Side-chain preferences of an antibody Fv modelled against the signal recognition particle 9 kDa protein

The starting design is an antibody Fv that finds no well-defined position on its target, the eumetazoan signal recognition particle 9 kDa protein. All structures and binding effects described here are computed, and experiments would be needed to confirm them.

Target sequence: MVNIVSWDEFSKQAEELYLSDPSKARFTMKFREADAAVVLKMTDDAKCLKYLGTTSRDVKRAEKFCSLIMKHMAS

Starting design: VH: QVQLVQSGAEVKKPGASVKVSCKASGYNLGIRPINWVRQAPGQGLEWMGWIAADADFTDYAQKVQGRVTMTADTSTSTAYMDLRSLRSDDTAVYYCARRRFSLKGGIRDVWGQGTTVTVSS VL: DIVMTQTPLSLSVTPGQPASISCKSSQSDDDDDDYLSLYWYLQKPGQPPQLLIYEASNRASGVPDRFSGSGSGTDFTLKISRVEAEDVGIYYCMQHYDGRLTFGQGTKVEIK

Folding the sequences together gives this model.
Amino acid sequence: MVNIVSWDEFSKQAEELYLSDPSKARFTMKFREADAAVVLKMTDDAKCLKYLGTTSRDVKRAEKFCSLIMKHMAS
Amino acid sequence: QVQLVQSGAEVKKPGASVKVSCKASGYNLGIRPINWVRQAPGQGLEWMGWIAADADFTDYAQKVQGRVTMTADTSTSTAYMDLRSLRSDDTAVYYCARRRFSLKGGIRDVWGQGTTVTVSS
Amino acid sequence: DIVMTQTPLSLSVTPGQPASISCKSSQSDDDDDDYLSLYWYLQKPGQPPQLLIYEASNRASGVPDRFSGSGSGTDFTLKISRVEAEDVGIYYCMQHYDGRLTFGQGTKVEIK
């Protein structure tokens, strides 16, 4: 489990992990309304990358990242 | 009605360590960060780092990296800041603070009352 | 590394007159200007800081409307339209970027 505090590093490494083997990669996004926080995770069961978002900016970043991953899934 | 209640003042010698506690009353710590901020006498505010207990995240400011450890006990809703190898320029008031984002409302801030740490020979 | 620069560092204001405090960041928050990461705090004597303005321009709950914030990119301003005695203290800007908080040096506001 690698906890990444920088968005730029998380988004870069998580995208790279997904592209290395899309059939094994799993991306999850968990929003906890009581905490107003979002947890992003990308894993292939060998590596697990995790990011904690606690601001409105982080919600927007998470939305953009989801869209990016969905584009990869469609190609 | 969230409160952060901090431990009492400390007097330490150079080279010692100090551990400041910050107890959240009214609910559990959750995954929202607790930030630690200090203020030397007559000086501005200086961020030291944060911990998100349930998410198992910490991040520390460069200036204190290697000397600080932030921990939490979720069963008692208490965060801790442990600063080691104290120097006279670590003399400050140490605050814990909690920030939360609300998608429908504004941002809320809760600050502890502060803990004075004095480092002197 | 972000540096927040406030000007002026000190103000002495006649009650009822306006005040303006500038804050410049060494790091542009250029990802999306709709989600500004700049905050203003007031620290009254002997108290912890209290939030005045979040996301550059939004007043926190209970903050009088004589306080207003503006700006984007690297340049931000806090204005007090009519300074009152209870506004005395030290004002800090703060940028929240990637979980990290960076405070300005502070601006001391006093009443003449």

The prefixes H: and L: mark the antibody's heavy and light chains, each numbered sequentially, and residues without a prefix belong to the target. Each design is compared with the template, the best-ranked design up to that point.

The first design combines H:Asp54 to Glu with H:Phe57 to Gln and comes out behind the start in the prediction. Within CDR-H2, it lengthens an acidic side chain and exchanges an aromatic ring for a polar amide. Neither design is placed reliably, so contacts cannot explain the result, and both mutations are dropped.

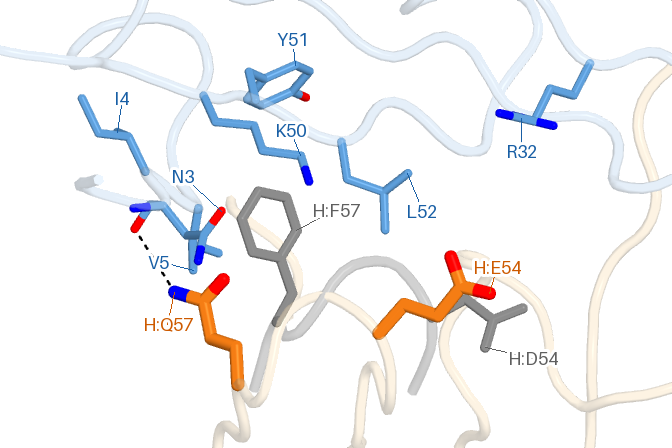
H:Asp54 to Glu and H:Phe57 to Gln, with old side chains gray, new ones orange, and target residues including Asn3, Lys50 and Leu52 blue. In every panel, a dashed line is a polar contact in that particular model; only those that persist from model to model count as bonds in the text.

Pairing H:Arg32 to Ser in CDR-H1 with L:Gly99 to Ser in CDR-L3 is computed to be strongly favorable. The Fv now takes up a defined position, in which H:Ser32 hydrogen-bonds to the backbone of target Asp35 while L:Ser99 makes no lasting contact. Removing a long, charged side chain may let the heavy chain settle against the target, although the two effects cannot be separated. This design becomes the template.

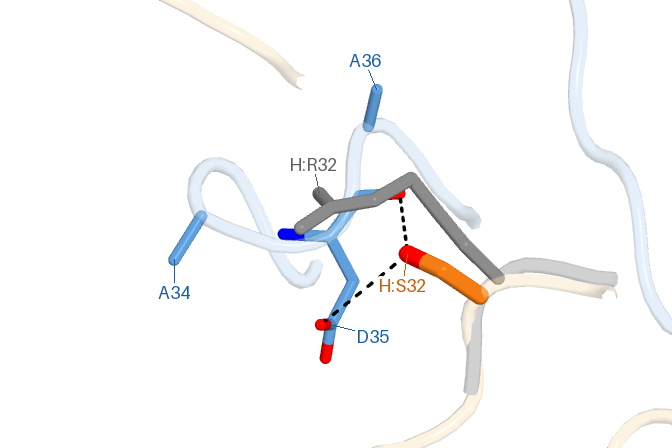
H:Arg32 to Ser, beside target Ala34, Asp35 and Ala36.

H:Ile31 to Val, in CDR-H1, leaves the prediction about level. Isoleucine lies against target Arg32, Asp35, Ala37 and Leu52. The shorter valine gives up Ala37 but keeps the others, with a hydrogen bond from its backbone to Asp35. The extra methyl group appears dispensable, but the template is unchanged.

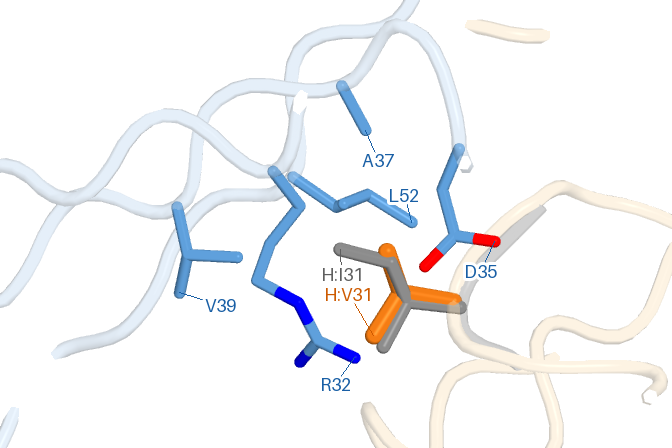
H:Ile31 to Val, with target Arg32, Asp35, Ala37 and Leu52.

With H:Pro33 to Ile, in the same loop, the design comes out far behind in the prediction. Proline rests on target Thr54, whereas isoleucine meets Leu52, and nearby H:Ile31 loses Asp35 and Ala37. The compact proline ring restricts the backbone and may hold a loop shape that a branched side chain disturbs. Proline stays.

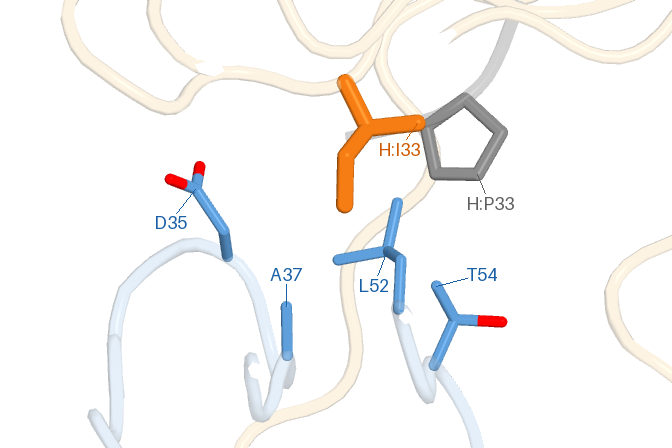
H:Pro33 to Ile, with target Asp35, Ala37, Leu52 and Thr54.

H:Tyr27 to Thr is computed to be unfavorable and is set aside. Neither residue at this CDR-H1 position steadily touches the target, yet light-chain contacts around target Ser56, Arg57 and Lys60 rearrange. The tyrosine may support the antibody's own loop structure, though direct contacts offer no explanation.

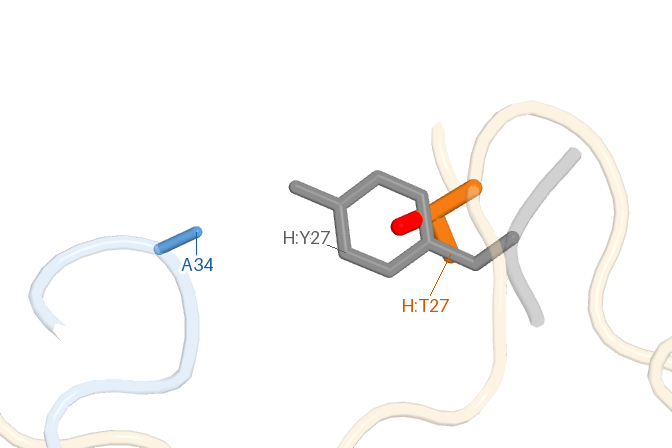
H:Tyr27 to Thr, shown with target Ala34.

Changing H:Phe57 to Ile in CDR-H2 puts the design far behind in the prediction. The phenyl ring spans target Asn3, Val5, Lys50, Tyr51 and Leu52, joining the N-terminal segment to a strand. Isoleucine retains only Asn3 and Lys50, the Fv shifts, and the backbone of H:Asp56 loses its hydrogen bond to Asn3. This patch seems to need a broad, flat face as well as hydrophobicity, and phenylalanine is retained.

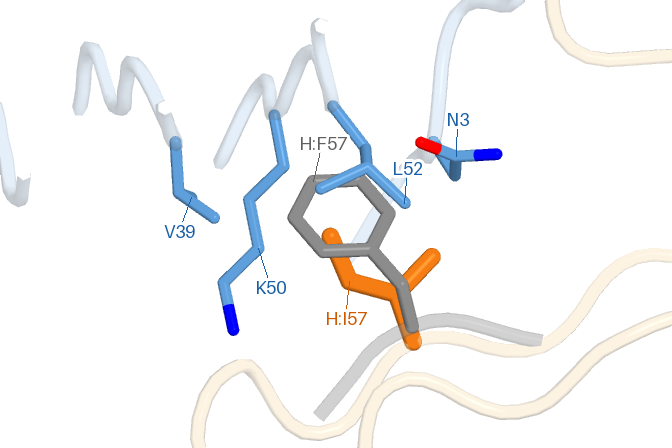
H:Phe57 to Ile, with the old binder overlaid on the new pose beside target Asn3, Val39, Lys50 and Leu52.

L:Ser37 to Gln, in CDR-L1, comes out ahead in the prediction. Serine only grazes target Arg57, while glutamine lies against both Thr55 and Arg57. Its greater length probably fills a gap while remaining compatible with these polar neighbors. Elsewhere, H:Phe101 gains contact with Thr54 and H:Ala55 with Leu52, although L:Glu55 loses a hydrogen bond to Ser56. The glutamine joins the template.

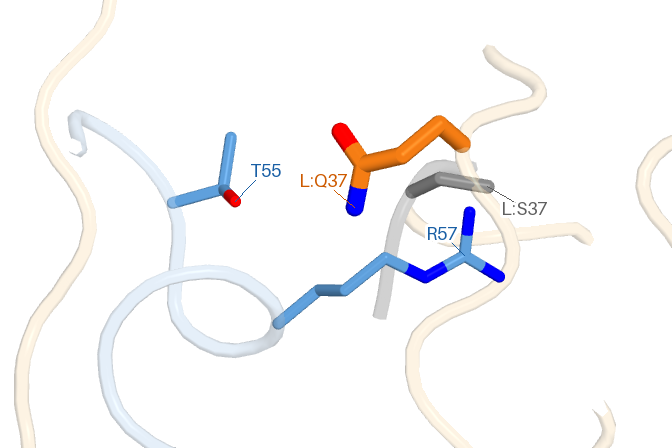
L:Ser37 to Gln, next to target Thr55 and Arg57.

On this template, H:Pro33 to Val is computed to be unfavorable. Valine preserves the contact with target Thr54, but H:Ser32 slips from Asp35 and H:Ala55 from Leu52. As with isoleucine, neighboring contacts suffer, which suggests that proline helps to position the residues around it. The mutation is not kept.

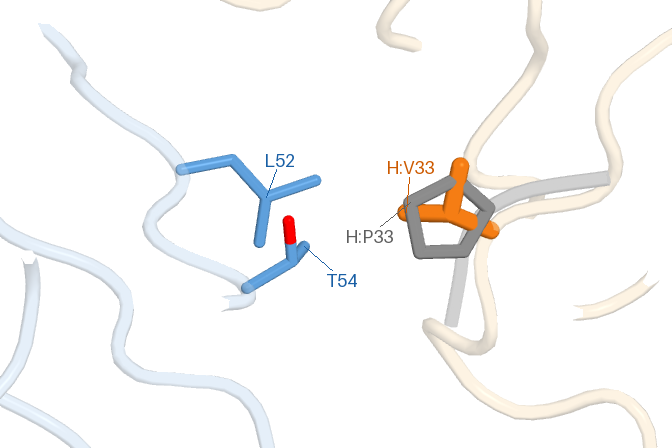
H:Pro33 to Val, with target Leu52 and Thr54.

The design carrying L:Gln37 to Thr comes out far behind in the prediction. Threonine still touches target Arg57 but no longer reaches Thr55, and H:Phe101 parts from Ser56. New hydrogen bonds elsewhere, to the backbones of Asp35 and Trp7, do not compensate. Like serine, threonine is polar but apparently too short, so glutamine remains.

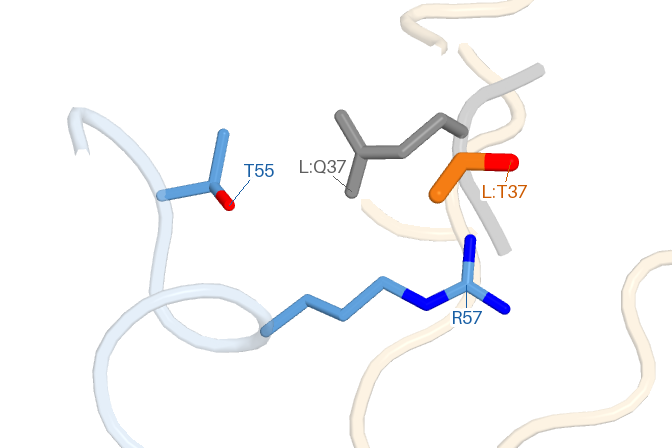
L:Gln37 to Thr, beside target Thr55 and Arg57.

Together, H:Pro33 to Val and L:Glu55 to Tyr are computed to be strongly unfavorable. In the template, the proline touches target Thr54 and the CDR-L2 glutamate just brushes Ser56; after the mutations, the Fv cannot be placed reliably. Valine alone costs less on the same template, so replacing the acid with a bulky ring probably adds to the penalty, at least in this combination. Neither is carried forward.

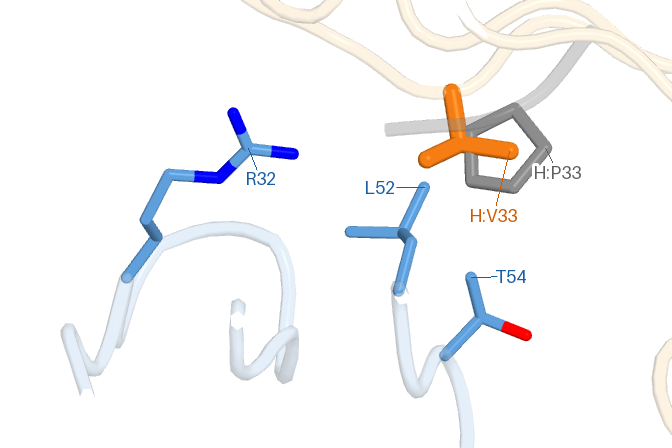
H:Pro33 to Val, shown with target Arg32, Leu52 and Thr54.

H:Ala55 to Tyr, in CDR-H2, is computed to be favorable. Alanine touches target Leu52 and hydrogen-bonds through its backbone to Lys50. Tyrosine keeps both interactions, extends over Arg32, Asp35 and Val39, and hydrogen-bonds to Asp35. A ring tipped with a hydroxyl plausibly suits this mix of hydrophobic and charged residues. H:Arg98 also gains a salt bridge to Asp35, while H:Ile31 withdraws from Arg32 and Asp35, and H:Asp54 comes near the like charge of Asp35. This design is the new template.

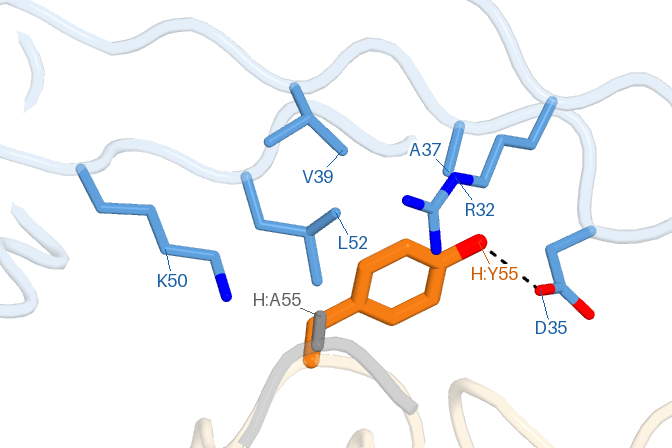
H:Ala55 to Tyr, among target Arg32, Asp35, Val39, Lys50 and Leu52.

Mutating L:Gln37 to Tyr leaves the design far behind in the prediction. Tyrosine keeps target Arg57 but loses Thr55, and nearby L:Tyr35 gives up its contacts with Ser56 and Arg57, including a backbone hydrogen bond. The rigid ring may crowd a space that the slender, flexible glutamine can enter. The template stands.

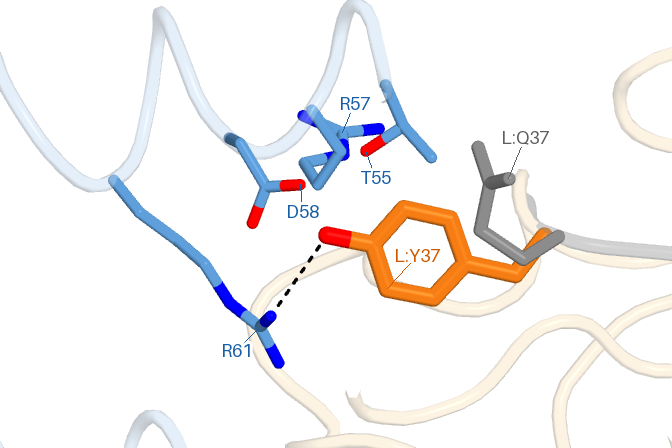
L:Gln37 to Tyr, with target Thr55, Arg57, Asp58 and Arg61.

L:Tyr35 to Thr, also in CDR-L1, is computed to be roughly neutral. Both residues lie against target Ser56, Arg57 and Lys60 and hydrogen-bond to Arg57 through their own backbone, so the ring appears to add little. L:Asp31 gains a salt bridge to Arg61 without an overall advantage, and tyrosine stays.

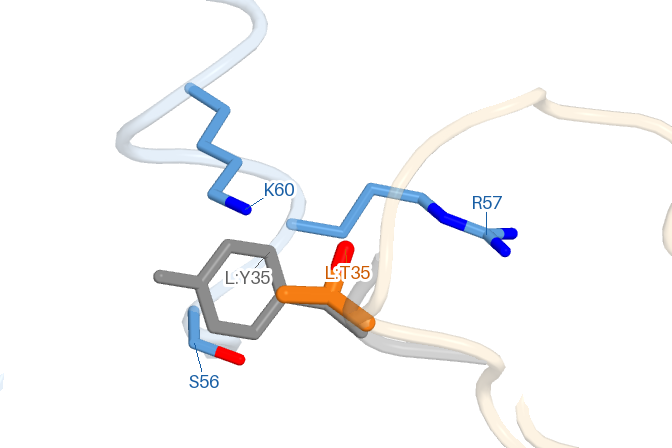
L:Tyr35 to Thr, against target Ser56, Arg57 and Lys60.

In CDR-H3, H:Arg98 to Lys is computed to be strongly unfavorable. Arginine hydrogen-bonds to the backbone of target Ala34 and forms a salt bridge with Asp35. Lysine sustains no target contact, and H:Tyr55 also loses its hydrogen bond to Asp35. Positive charge alone seems insufficient: the longer arginine, with its planar array of donors, can engage backbone and carboxylate together. Arginine is retained.

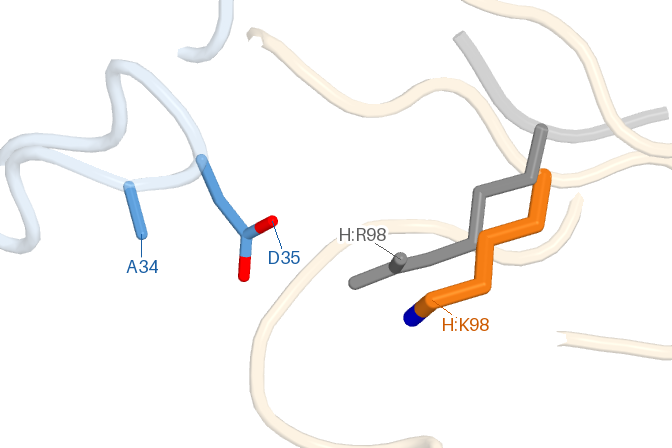
H:Arg98 to Lys, with target Ala34 and Asp35.

The prediction changes little with H:Thr58 to Ser, which removes a methyl group in CDR-H2. Neither residue consistently meets the target. Elsewhere, H:Tyr55 gains a hydrogen bond to Arg32 and L:Asp31 a salt bridge to Arg61, with no clear net effect. The mutation is not adopted.

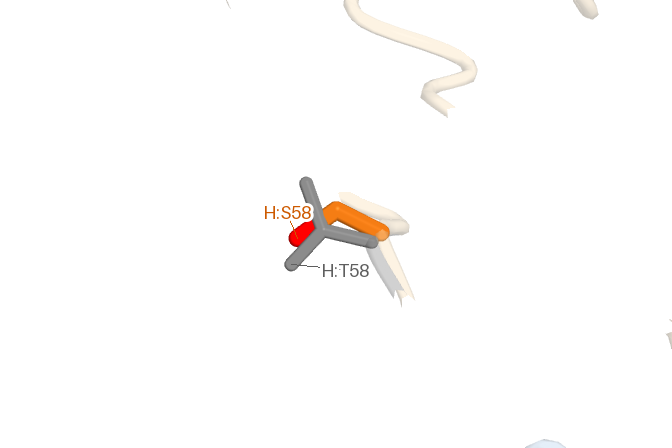
H:Thr58 to Ser, with no target residue near enough to be drawn.

L:Tyr35 to Ile comes out about even in the prediction. Isoleucine keeps the contacts with target Ser56, Arg57 and Lys60 and the backbone hydrogen bond to Arg57, while L:Asp33 gains a salt bridge to Lys64. Aromatic, small polar and aliphatic residues thus fare alike here, suggesting that backbone placement matters most. The template is unaltered.

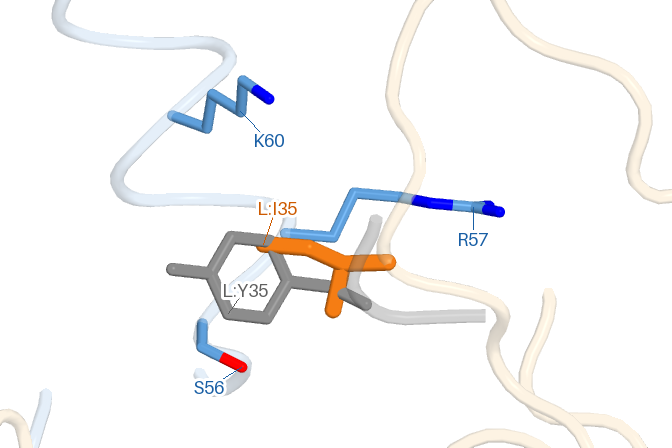
L:Tyr35 to Ile, beside target Ser56, Arg57 and Lys60.

Lengthening L:Asp31 to Glu in CDR-L1 is computed to make little difference. Aspartate scarcely reaches target Arg61, whereas glutamate contacts Arg57 and Arg61 and forms salt bridges with both. The cost of desolvating and ordering these side chains may offset their attraction, particularly in a loop already rich in acids. Aspartate is kept.

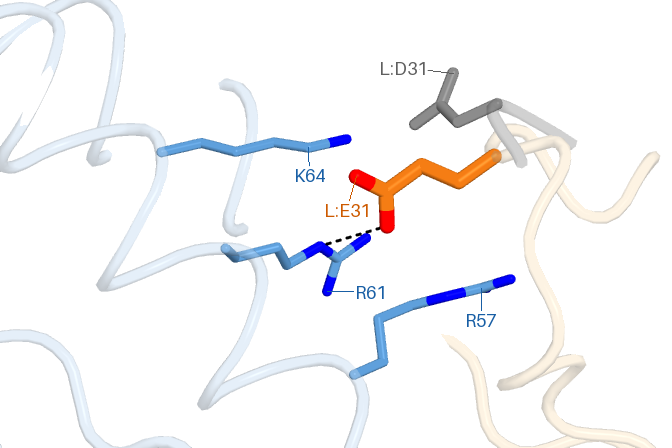
L:Asp31 to Glu, with target Arg57, Arg61 and Lys64.

The best design of the series carries H:Arg32 to Ser, H:Ala55 to Tyr, L:Ser37 to Gln and L:Gly99 to Ser. It comes out far ahead of the start in the prediction, and its interface is modelled with confidence.

Final design: VH: QVQLVQSGAEVKKPGASVKVSCKASGYNLGISPINWVRQAPGQGLEWMGWIAADYDFTDYAQKVQGRVTMTADTSTSTAYMDLRSLRSDDTAVYYCARRRFSLKGGIRDVWGQGTTVTVSS VL: DIVMTQTPLSLSVTPGQPASISCKSSQSDDDDDDYLQLYWYLQKPGQPPQLLIYEASNRASGVPDRFSGSGSGTDFTLKISRVEAEDVGIYYCMQHYDSRLTFGQGTKVEIK

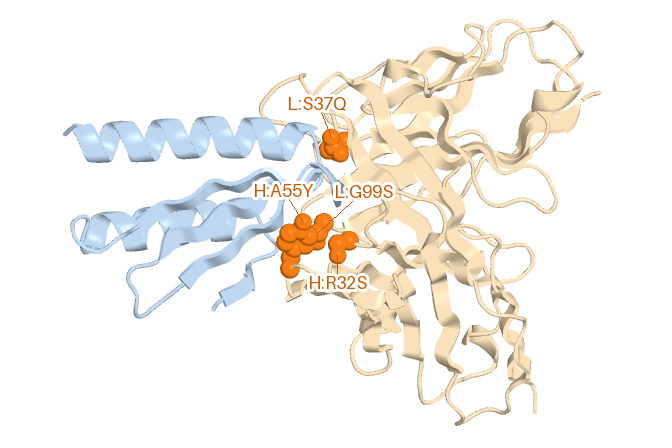
The final complex, with the target pale blue, the binder pale orange, and side chains that differ from the start as orange spheres.

Against this target, the predictions favor aromatic side chains over the strand surface around Leu52: phenylalanine at H:57, and tyrosine at H:55, where it also hydrogen-bonds to Asp35. They favor arginine at H:98 for Ala34 and Asp35, proline at H:33 against Thr54, and a long, flexible glutamine at L:37 reaching Thr55 and Arg57. The serines at H:32 and L:99 are supported only as a pair. In the model, H:Phe101 and H:Leu103 also cover target Phe31 and Val59, while L:Asp29, L:Asp32 and L:Asp34 pair with Arg57, Lys64 and Lys60 on a basic helix, although no design varies these positions.

The predictions disfavor branched replacements for H:Pro33 or H:Phe57, lysine at H:98, short or bulky residues at L:37, and threonine in place of H:Tyr27. They tolerate the mutations tried at H:31, H:58, L:31 and L:35. Overall, predicted binding depends more on the reach and shape of the central side chains than on further salt bridges to the basic helix.